Designing an antibody against an organic hydroperoxide resistance regulator

How can one binder cover greasy side chains while satisfying the charges and backbone groups beside them? That is the problem posed by this site on the organic hydroperoxide resistance transcriptional regulator from Bacillota, where a loop of acidic and nonpolar residues lies among helices bearing amides, lysines and an arginine.

Target sequence: MLNNELHFLLLKAFNHSNNLIIQQVYDLDLLPGQPKILEYLLEHDGTIAKNISRDHVLDKSTITSLLTRMEKQNLIVRKNQINDKRAYSIYLTEKGKESAQKVKQICGHVDDIAFKNISSEDKQQFLQTLNIIIKNLREENFQ

Starting antibody Fv: VH: QVQLVQSGAEVKKPGASVKVSCKASGYTFTDYIMHWVRQAPGQGLEWMGYIYPQGDVAKYNEKFRGKATMTSDTSASTAYMELSSLRSDDTAVYYCARFPEYEYDGDYWGQGTTVTVSS VL: DIVMTQSPSTLSASVGDRVTITCKASQDISDLLAWYQQKPGKAPKLLISDGDKLQSGVPSRFSGSGSGTEFTLTISSLQPDDFATYFCQQDYTTSVTFGQGTKLEIK

In silico complex, binder last:
Amino acid sequence: MLNNELHFLLLKAFNHSNNLIIQQVYDLDLLPGQPKILEYLLEHDGTIAKNISRDHVLDKSTITSLLTRMEKQNLIVRKNQINDKRAYSIYLTEKGKESAQKVKQICGHVDDIAFKNISSEDKQQFLQTLNIIIKNLREENFQ
Amino acid sequence: QVQLVQSGAEVKKPGASVKVSCKASGYTFTDYIMHWVRQAPGQGLEWMGYIYPQGDVAKYNEKFRGKATMTSDTSASTAYMELSSLRSDDTAVYYCARFPEYEYDGDYWGQGTTVTVSS
Amino acid sequence: DIVMTQSPSTLSASVGDRVTITCKASQDISDLLAWYQQKPGKAPKLLISDGDKLQSGVPSRFSGSGSGTEFTLTISSLQPDDFATYFCQQDYTTSVTFGQGTKLEIK
């Protein structure tokens, strides 16, 4: 039964969650792909493009193109690292931080909808188990 | 090769409605915003709004809010723009377009759909 | 809304002339401005993106410059094929806007 199989449940959960997020972020004047990078940078200000690419499971050219556009829109700045001229550290601007906080708020609200009528204990256990599943899948891809 | 192919010309009476289609090929339809642009006879280009097929979200130029309805069918890789309560000043060419979103993107335009509103 | 103001509205010129068309934005749009050429009965064609990036297949006599609020399209030596209407477009916001257009006519 597909409704009891992980790959199908993940597909459905993602599509429903993503649709709700997009419906609430579209008026923030952001292009597709920008909201998730903004939210990531709230926790990882000063990171490099390699980490963004890895943690979003997206290729580096896609991430580089998104970052270039975001810099032109004054959402981020890129600064050369002193000890590696080919590496850029990526920082939110004030405008970018404001937008990222709104995105985080919307995503949190969508998560609250998803966990409606689910106890805090069950939520914690589900998220912990899901992180283990993600780790297992990531390690197989690197083999 | 990205292509945007629009439905054919339409002649309508005042008060009717019209639905223009724009079939996309050569790229992942759900990854990009699809814009609609109108051009009245002898006039400039006027942005009407867009549809983002992922999430079925439309954004409208305020001038066209309530007049235009933008939708998509992801299984057919097709965007739609519907005009209601047509008037003679809705006579125009209507384009679908995908504008550059990334640094190295090109632009792509449909061939245009002429809508003529006359009594 | 970001207002794009083009000048002049109409420009008369001869083959071989150097022509310039300007576009002013009502706010800073970085370099996120495109130039389009449109001939009668045809869809617009992108000439220049991001202020100064010449598109593939566009003759090198076309060039763009500017950033912030003021932008210029230049045709260094006008050819017969260049008589058309030219539009600037900002895409700094997802609600894009076009300039009013500049009709380039043969003198």
């Amino acid at each position: 039964m597909l409704n009891n199989e992980l790959h199908f449940l993940l597909l459905k959960a993602f599509n429903h969650s993503n649709n709700l997020i997009i419906q609430q972020v579209y008026d923030l004047d952001l292009l597709p792909g920008q909201p998730k990078i903004l939210e990531y940078l709230l926790e990882h200000d000063g990171t490099i493009a390699k980490n963004i690419s890895r943690d979003h499971v997206l290729d580096k050219s896609t991430i580089t193109s998104l970052l270039t556009r975001m810099e032109k829109q004054n959402l981020i700045v890129r600064k050369n690292q002193i000890n590696d001229k080919r590496a850029y550290s990526i920082y939110l601007t004030e405008k970018g931080k404001e937008s990222a906080q709104k995105v985080k708020q919307i995503c949190g609200h969508v998560d609250d909808i998803a966990f409606k009528n689910i106890s805090s204990e069950d939520k914690q256990q589900f998220l912990q188990t899901l992180n283990i599943i993600i780790k297992n899948l990531r390690e197989e891809n690197f083999q | 090769q990205v292509q945007l192919v629009q439905s054919g010309a339409e002649v309508k009476k005042p008060g009717a409605s019209v639905k223009v289609s724009c079939k996309a090929s050569g790229y992942t339809f759900t990854d990009y915003i699809m814009h609609w642009v109108r051009q009245a006879p002898g006039q400039g280009l006027e942005w009407m709004g867009y549809i983002y097929p992922q999430g079925d979200v439309a954004k409208y130029n305020e001038k066209f809010r309530g007049k235009a309805t933008m939708t998509s069918d992801t299984s057919a890789s097709t965007a739609y723009m519907e005009l209601s309560s047509l008037r003679s000043d809705d006579t125009a060419v209507y384009y679908c377009a995908r504008f550059p979103e990334y640094e190295y993107d090109g632009d792509y335009w449909g061939q245009g759909t002429t809508v003529t509103v006359s009594s | 809304d970001i207002v794009m103001t083009q000048s002049p509205s109409t420009l008369s010129a001869s083959v071989g002339d150097r022509v310039t068309i300007t576009c002013k934005a009502s706010q800073d749009i970085s370099d996120l401005l495109a130039w389009y050429q449109q001939k009668p009965g045809k869809a617009p064609k992108l000439l220049i993106s991001d202020g100064d990036k010449l598109q593939s297949g566009v003759p090198s006599r076309f060039s763009g410059s500017g950033s912030g609020t003021e932008f210029t399209l230049t045709i260094s030596s006008l050819q017969p094929d260049d008589f058309a209407t030219y539009f600037c477009q900002q895409d700094y916001t997802t609600s894009v806007t076009f300039g009013q257009g500049t009709k380039l006519e043969i003198k």

Every structure and binding effect here is computed, not measured. H: and L: mark the binder's heavy and light chains, unprefixed residues belong to the target, and numbering is sequential along each chain. Each variant is built on the best design so far, called the reference, and compared with it.

At the start, CDR-H2 lies against Ile22 and Tyr26, CDR-H3 reaches Ser65 and Leu66, and the light chain meets Asp29, Arg69, Lys72 and Gln73.

What is the expected binding outcome of H:Tyr104 to Trp?

Prediction: Probably improved binding. This CDR-H3 tyrosine has no lasting contact, whereas the larger indole rests against Ser65. Nearby, H:Glu101 and H:Tyr102 settle onto Leu31, and H:Tyr102 hydrogen bonds to the Pro32 backbone. These gains seem to outweigh a lost hydrogen bond from L:Ser30 to Lys72. The variant becomes the reference.

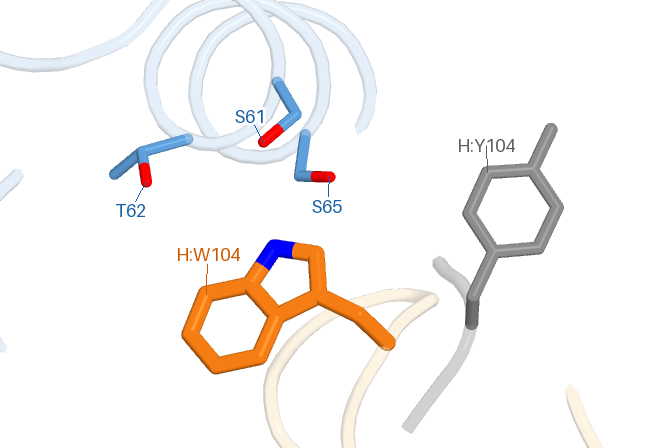
H:Tyr104 to Trp, with the old side chain gray, the new one orange, and target residues Ser61, Thr62 and Ser65 blue. Each close-up shows one of several predicted models, with close polar atoms joined by dashes; some don't hold up in repeat predictions, and the text doesn't count them.

Would combining H:Gln54 to Gly, H:Val57 to Ala, H:Trp104 to Tyr and L:Asp91 to Arg raise or lower binding?

Prediction: Raise it greatly, most likely. In CDR-H2, glycine gives up a hydrogen bond to Asn18, while alanine still touches Ile22 and Tyr26. The smaller residues may let the loop seat better, since H:Tyr50 and H:Tyr52 now hydrogen bond to the backbones of Tyr26 and Leu30, respectively. The restored H:Tyr104 keeps the Ser65 contact. In CDR-L3, arginine forfeits the salt bridge to Arg69 but retains the backbone hydrogen bond. No single mutation can be credited, and all four carry forward.

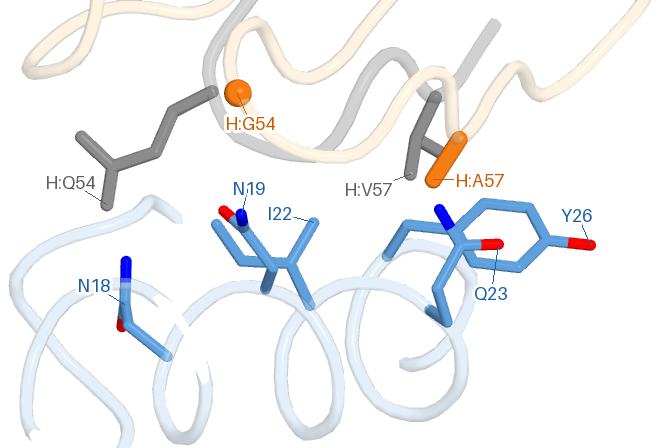
H:Val57 to Ala and H:Gln54 to Gly beside Asn18, Ile22 and Tyr26.

Does the H:Phe99 to Leu variant bind less or more avidly than the reference?

Prediction: Far less avidly. Neither side chain steadily touches the target, yet H:Tyr50 and H:Tyr52 both lose their hydrogen bonds. The phenyl ring in CDR-H3 may support the binding loops from within. The reference stands.

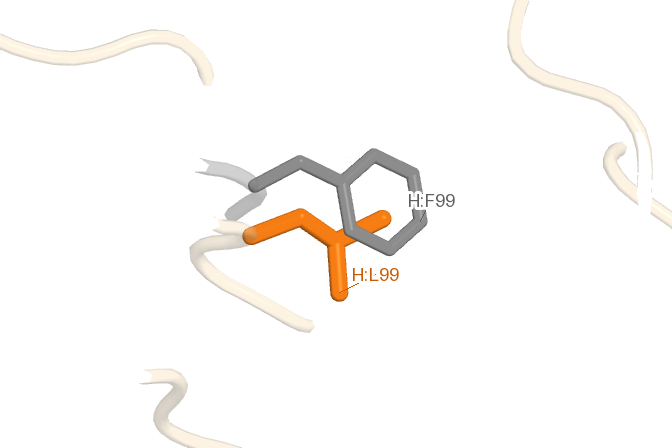
H:Phe99 to Leu, with no target residue near enough to draw.

What should we expect from H:Glu103 to Gly, H:Tyr104 to Val, L:Leu32 to Glu and L:Tyr92 to Trp?

Prediction: Probably much diminished binding. In the reference, the two CDR-H3 residues meet Ser65, L:Leu32 lies against Arg69 and Lys72, and L:Tyr92 hydrogen bonds to Gln73 and Lys95. The variant cannot be placed reliably on the target, so its contacts offer no explanation. It is dropped.

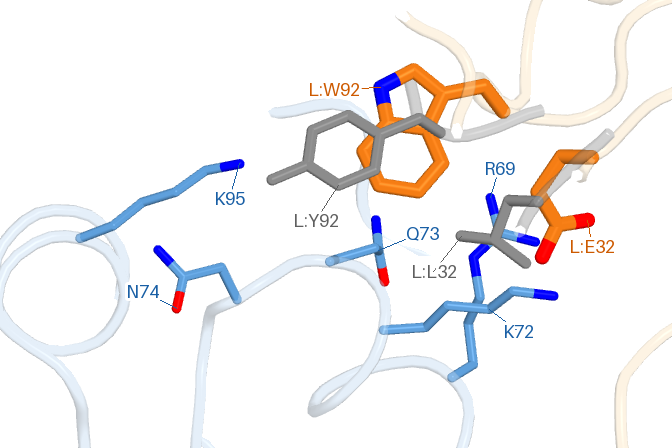
L:Tyr92 to Trp and L:Leu32 to Glu near Arg69, Lys72, Gln73 and Lys95.

Would H:Tyr32 to Glu, H:Ala58 to Pro, H:Tyr104 to Asp and L:Tyr92 to Leu together raise or lower binding?

Prediction: Lower it sharply, most likely. L:Leu92 still touches Gln73 and gains a backbone hydrogen bond to Arg69, but the tyrosine's bonds to Gln73 and Lys95 disappear. H:Asp104 leaves Ser65, and H:Tyr52 loses its bond to Leu30. The other two positions have little contact before or after. The blame cannot be divided, and nothing is kept.

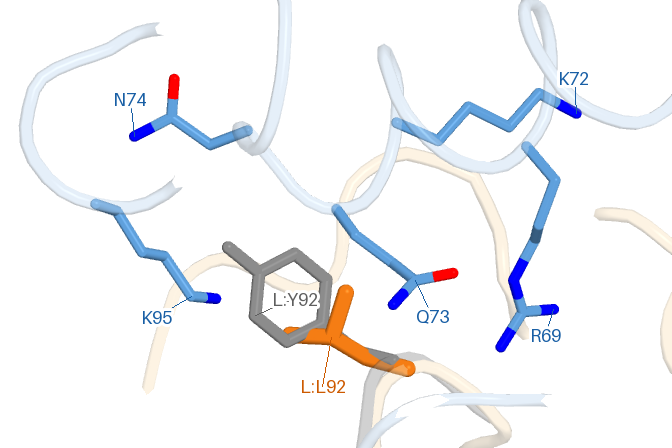
L:Tyr92 to Leu beside Arg69, Gln73 and Lys95.

Is binding less or more avid with H:Ile33 to Leu, H:Glu101 to Tyr, H:Tyr104 to Phe and L:Arg91 to Asp?

Prediction: Far less avid. H:Leu33 stays on Pro32, H:Tyr101 spreads across Leu31, Pro32, Leu66 and Arg69, and L:Asp91 recovers its salt bridge to Arg69. However, H:Phe104 leaves Ser65, and both CDR-H2 tyrosines lose their bonds to the target backbone. The added contacts apparently cannot compensate, and the reference stays.

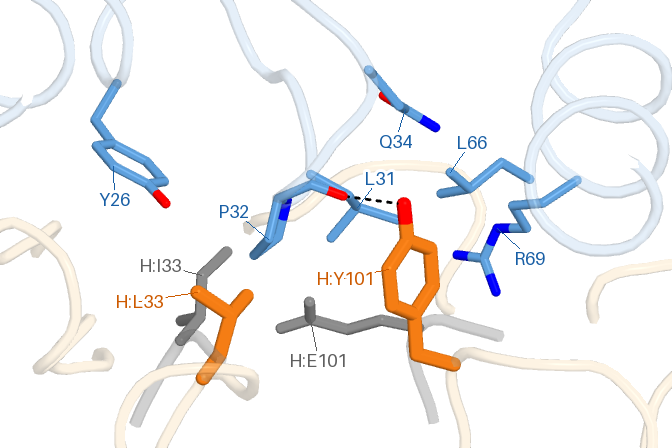
H:Glu101 to Tyr and H:Ile33 to Leu near Leu31, Pro32, Leu66 and Arg69.

What is the expected outcome of H:Asp56 to Gly?

Prediction: Probably diminished binding. Either residue only grazes Gln23, so direct contact explains little. H:Tyr50 and H:Tyr52 lose their hydrogen bonds while H:Lys59 pairs with Asp29, suggesting that CDR-H2 shifts in this setting. The variant is set aside.

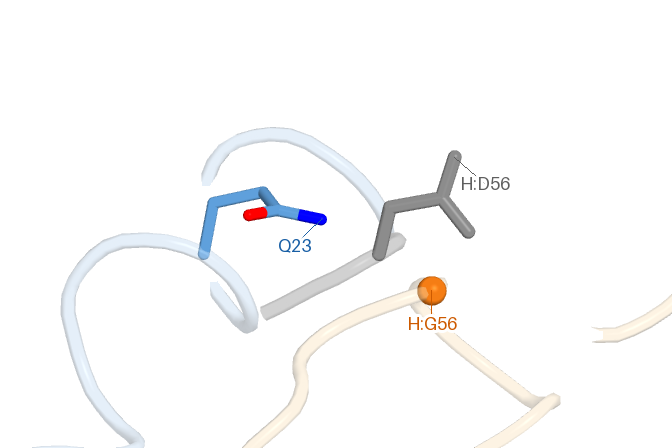
H:Asp56 to Gly beside Gln23.

Would H:Tyr32 to Trp, H:Tyr52 to Ala, H:Pro100 to Tyr and H:Glu101 to Asp raise or lower binding?

Prediction: Lower it greatly, most likely. Alanine lacks the ring that H:Tyr52 lays against Ile22, Tyr26 and Pro32. The mutations also replace H:Pro100, whose backbone bonds to Arg69, and H:Glu101, which touches Leu31 and Pro32. No trustworthy binding geometry emerges, so the cause is uncertain. The reference is unchanged.

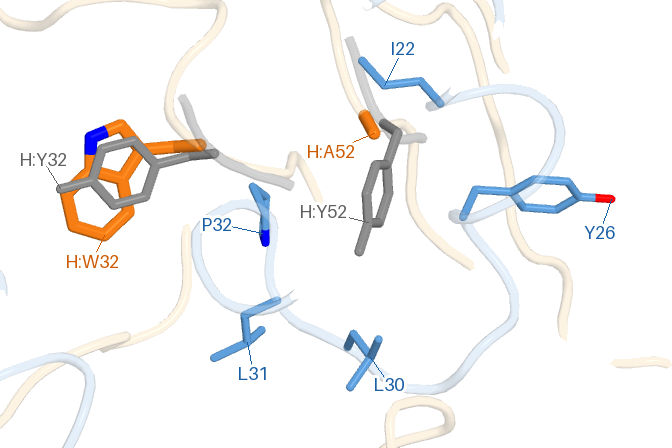
H:Tyr52 to Ala and H:Tyr32 to Trp, overlaid on the reference pose near Ile22, Tyr26, Leu30 and Pro32.

Does the H:Tyr50 to Lys variant bind less or more avidly?

Prediction: Far less avidly. Tyrosine hydrogen bonds to the Tyr26 backbone, whereas lysine merely brushes that residue, and H:Lys59 comes off Asp27. A rigid ring presumably positions a donor better than a flexible chain does, even near an acidic loop. Tyrosine stays.

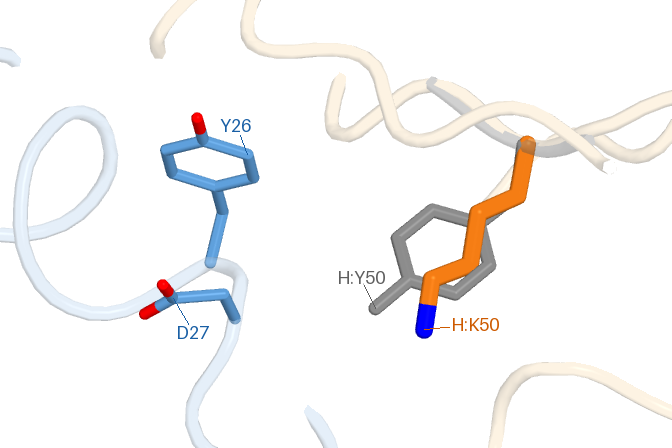
H:Tyr50 to Lys beside Tyr26 and Asp27.

What should we expect from H:Ile33 to Phe, H:Tyr52 to Ser, H:Glu101 to Trp and L:Tyr92 to Lys?

Prediction: Probably much diminished binding. Two hydrogen-bonding tyrosines go, and two residues touching Pro32 become bulky aromatics. Lost bonds and crowding are plausible causes, but the modelled complex is too uncertain to tell. None of these is kept.

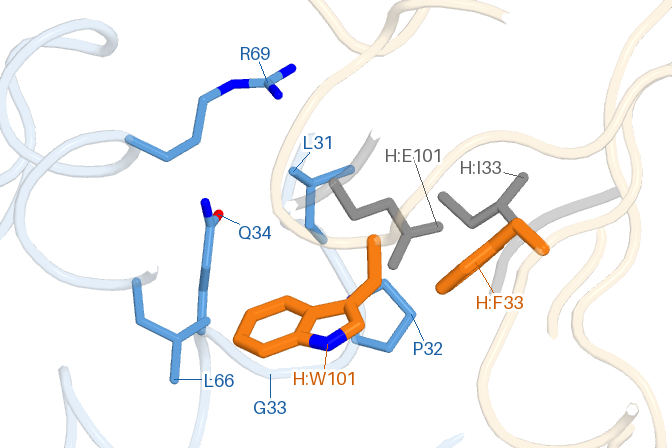
H:Glu101 to Trp and H:Ile33 to Phe, overlaid on the reference pose near Leu31, Pro32 and Arg69.

Would L:Asp31 to Ile raise or lower binding?

Prediction: Lower it, most likely. Isoleucine in CDR-L1 still leans on Lys72 but cannot form aspartate's salt bridge. H:Glu103 pairs with that lysine instead, while H:Tyr52 loses hold of Tyr26 and Leu30. The original charge pair may help orient the antibody, and it is retained.

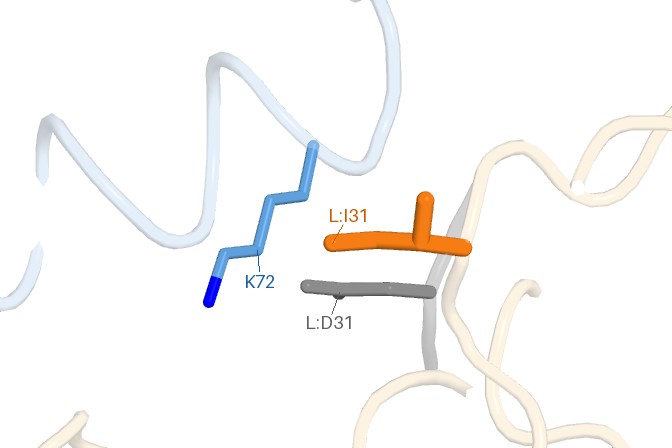
L:Asp31 to Ile beside Lys72.

Does the L:Tyr92 to Thr variant bind less or more avidly?

Prediction: Far less avidly. Tyrosine rests on Gln73 and hydrogen bonds to its backbone and to Lys95. Threonine also carries a hydroxyl but hardly reaches Gln73, suggesting that the ring's length and surface matter. The reference holds.

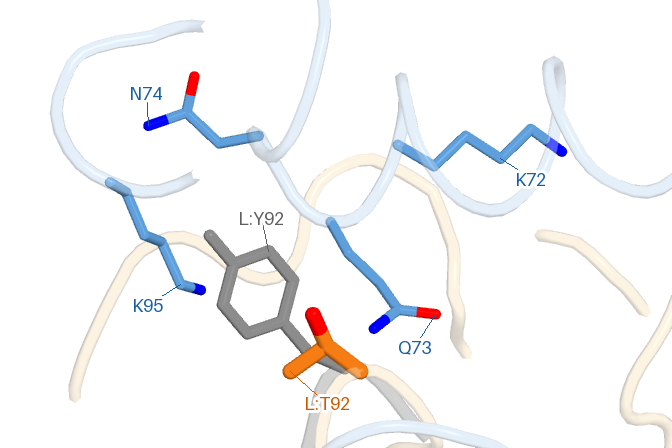
L:Tyr92 to Thr near Gln73 and Lys95.

What is the expected outcome of H:Gly55 to Ala, H:Asp56 to Gly, H:Pro100 to Glu and L:Leu33 to Val?

Prediction: Probably improved binding. With its added methyl, H:Ala55 nestles against Asn19 and Ile22, and its backbone hydrogen bonds to Gln23. The backbone bond to Arg69 passes from H:Pro100 to H:Glu101, and H:Tyr102 engages Leu31 and the Pro32 backbone. L:Val33, like the leucine, makes no lasting contact. H:Asp56 to Gly is unfavorable alone, so its companions apparently offset or alter its effect. All four enter the reference.

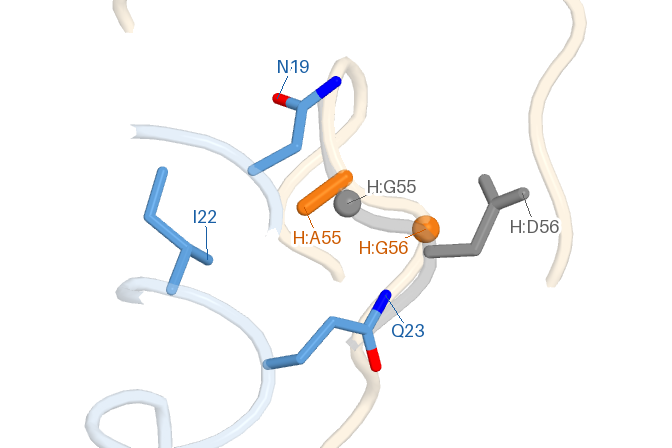
H:Gly55 to Ala and H:Asp56 to Gly beside Asn19, Ile22 and Gln23.

Would H:Tyr52 to Phe, H:Gly54 to Asn, H:Ala55 to Val and L:Val33 to Leu raise or lower binding?

Prediction: Lower it sharply, most likely. Phenylalanine preserves the ring contacts but has no hydroxyl for the Leu30 backbone. H:Val55 still meets Asn19 and Ile22 but loses the bond to Gln23. H:Asn54 only skims the helix, and L:Leu33 stays off the target. The missing hydrogen bonds are likely causes, though neither is isolated. The variant is discarded.

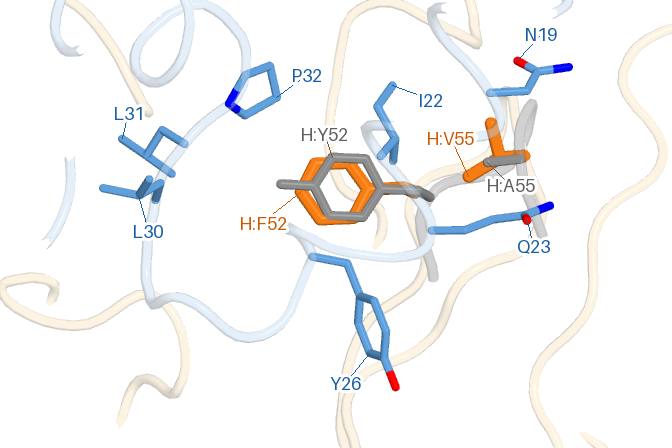
H:Tyr52 to Phe and H:Ala55 to Val near Ile22, Gln23, Tyr26 and Leu30.

Is binding less or more avid with H:Ile33 to Leu, H:Ala55 to Gly, H:Ala57 to Val and H:Glu101 to Tyr?

Prediction: Less avid. H:Leu33 and H:Val57 keep their predecessors' contacts, but glycine surrenders the snug fit on Asn19 and Ile22 and the bond to Gln23. H:Tyr101 touches Leu31 without bonding to Arg69, and both CDR-H2 tyrosines lose their hydrogen bonds. These losses may add up, and the reference remains.

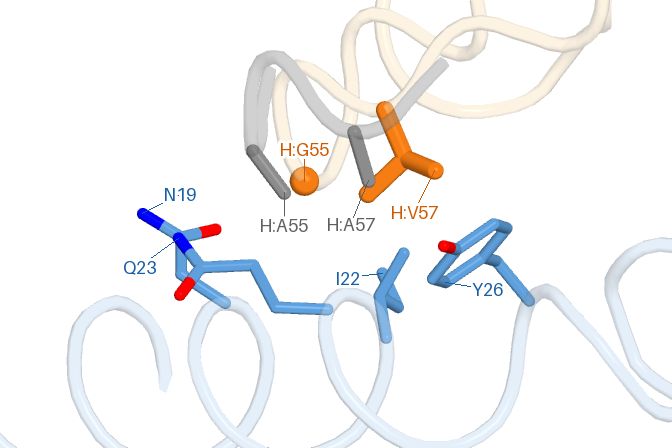
H:Ala57 to Val and H:Ala55 to Gly beside Asn19, Ile22, Gln23 and Tyr26.

The best design overall differs from the start by H:Gly54, H:Ala55, H:Gly56, H:Ala57, H:Glu100, L:Val33 and L:Arg91. It is predicted to bind far better, through a confidently modelled interface.

Final design: VH: QVQLVQSGAEVKKPGASVKVSCKASGYTFTDYIMHWVRQAPGQGLEWMGYIYPGAGAAKYNEKFRGKATMTSDTSASTAYMELSSLRSDDTAVYYCARFEEYEYDGDYWGQGTTVTVSS VL: DIVMTQSPSTLSASVGDRVTITCKASQDISDLVAWYQQKPGKAPKLLISDGDKLQSGVPSRFSGSGSGTEFTLTISSLQPDDFATYFCQQRYTTSVTFGQGTKLEIK

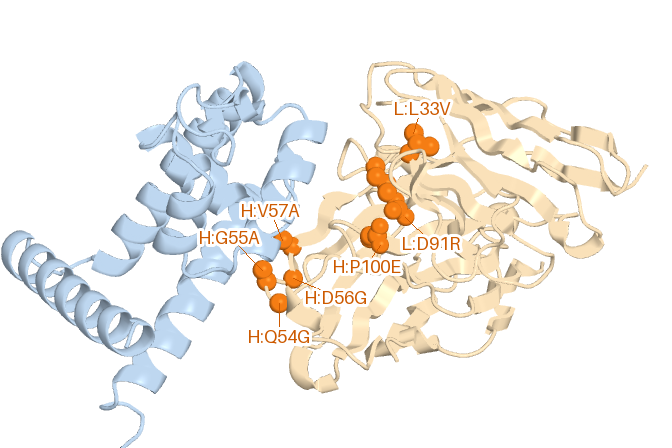
The final complex, with the target pale blue, the binder pale orange and side chains that differ from the start as orange spheres.

For this target, the predictions favor tyrosines that hydrogen bond to its backbone: H:Tyr50 at Tyr26, H:Tyr52 at Leu30, and L:Tyr92 at Gln73, where it also reaches Lys95. They favor small residues from H:Gly54 to H:Ala57 along the Ile22 helix, although that evidence comes from combined mutations. They also favor the acidic L:Asp31 facing Lys72 and the aromatic H:Phe99 behind the interface. H:Tyr102 on Leu31 and Leu66, L:Asp50 on Lys72 and L:Thr94 on Asp29 extend the modelled grip but are untested by mutation.

The predictions argue against shortening the key tyrosines or removing their hydroxyls, treating residues without target contact as free to change, and accepting extra bulk or a new salt bridge at the cost of hydrogen bonds to the target backbone.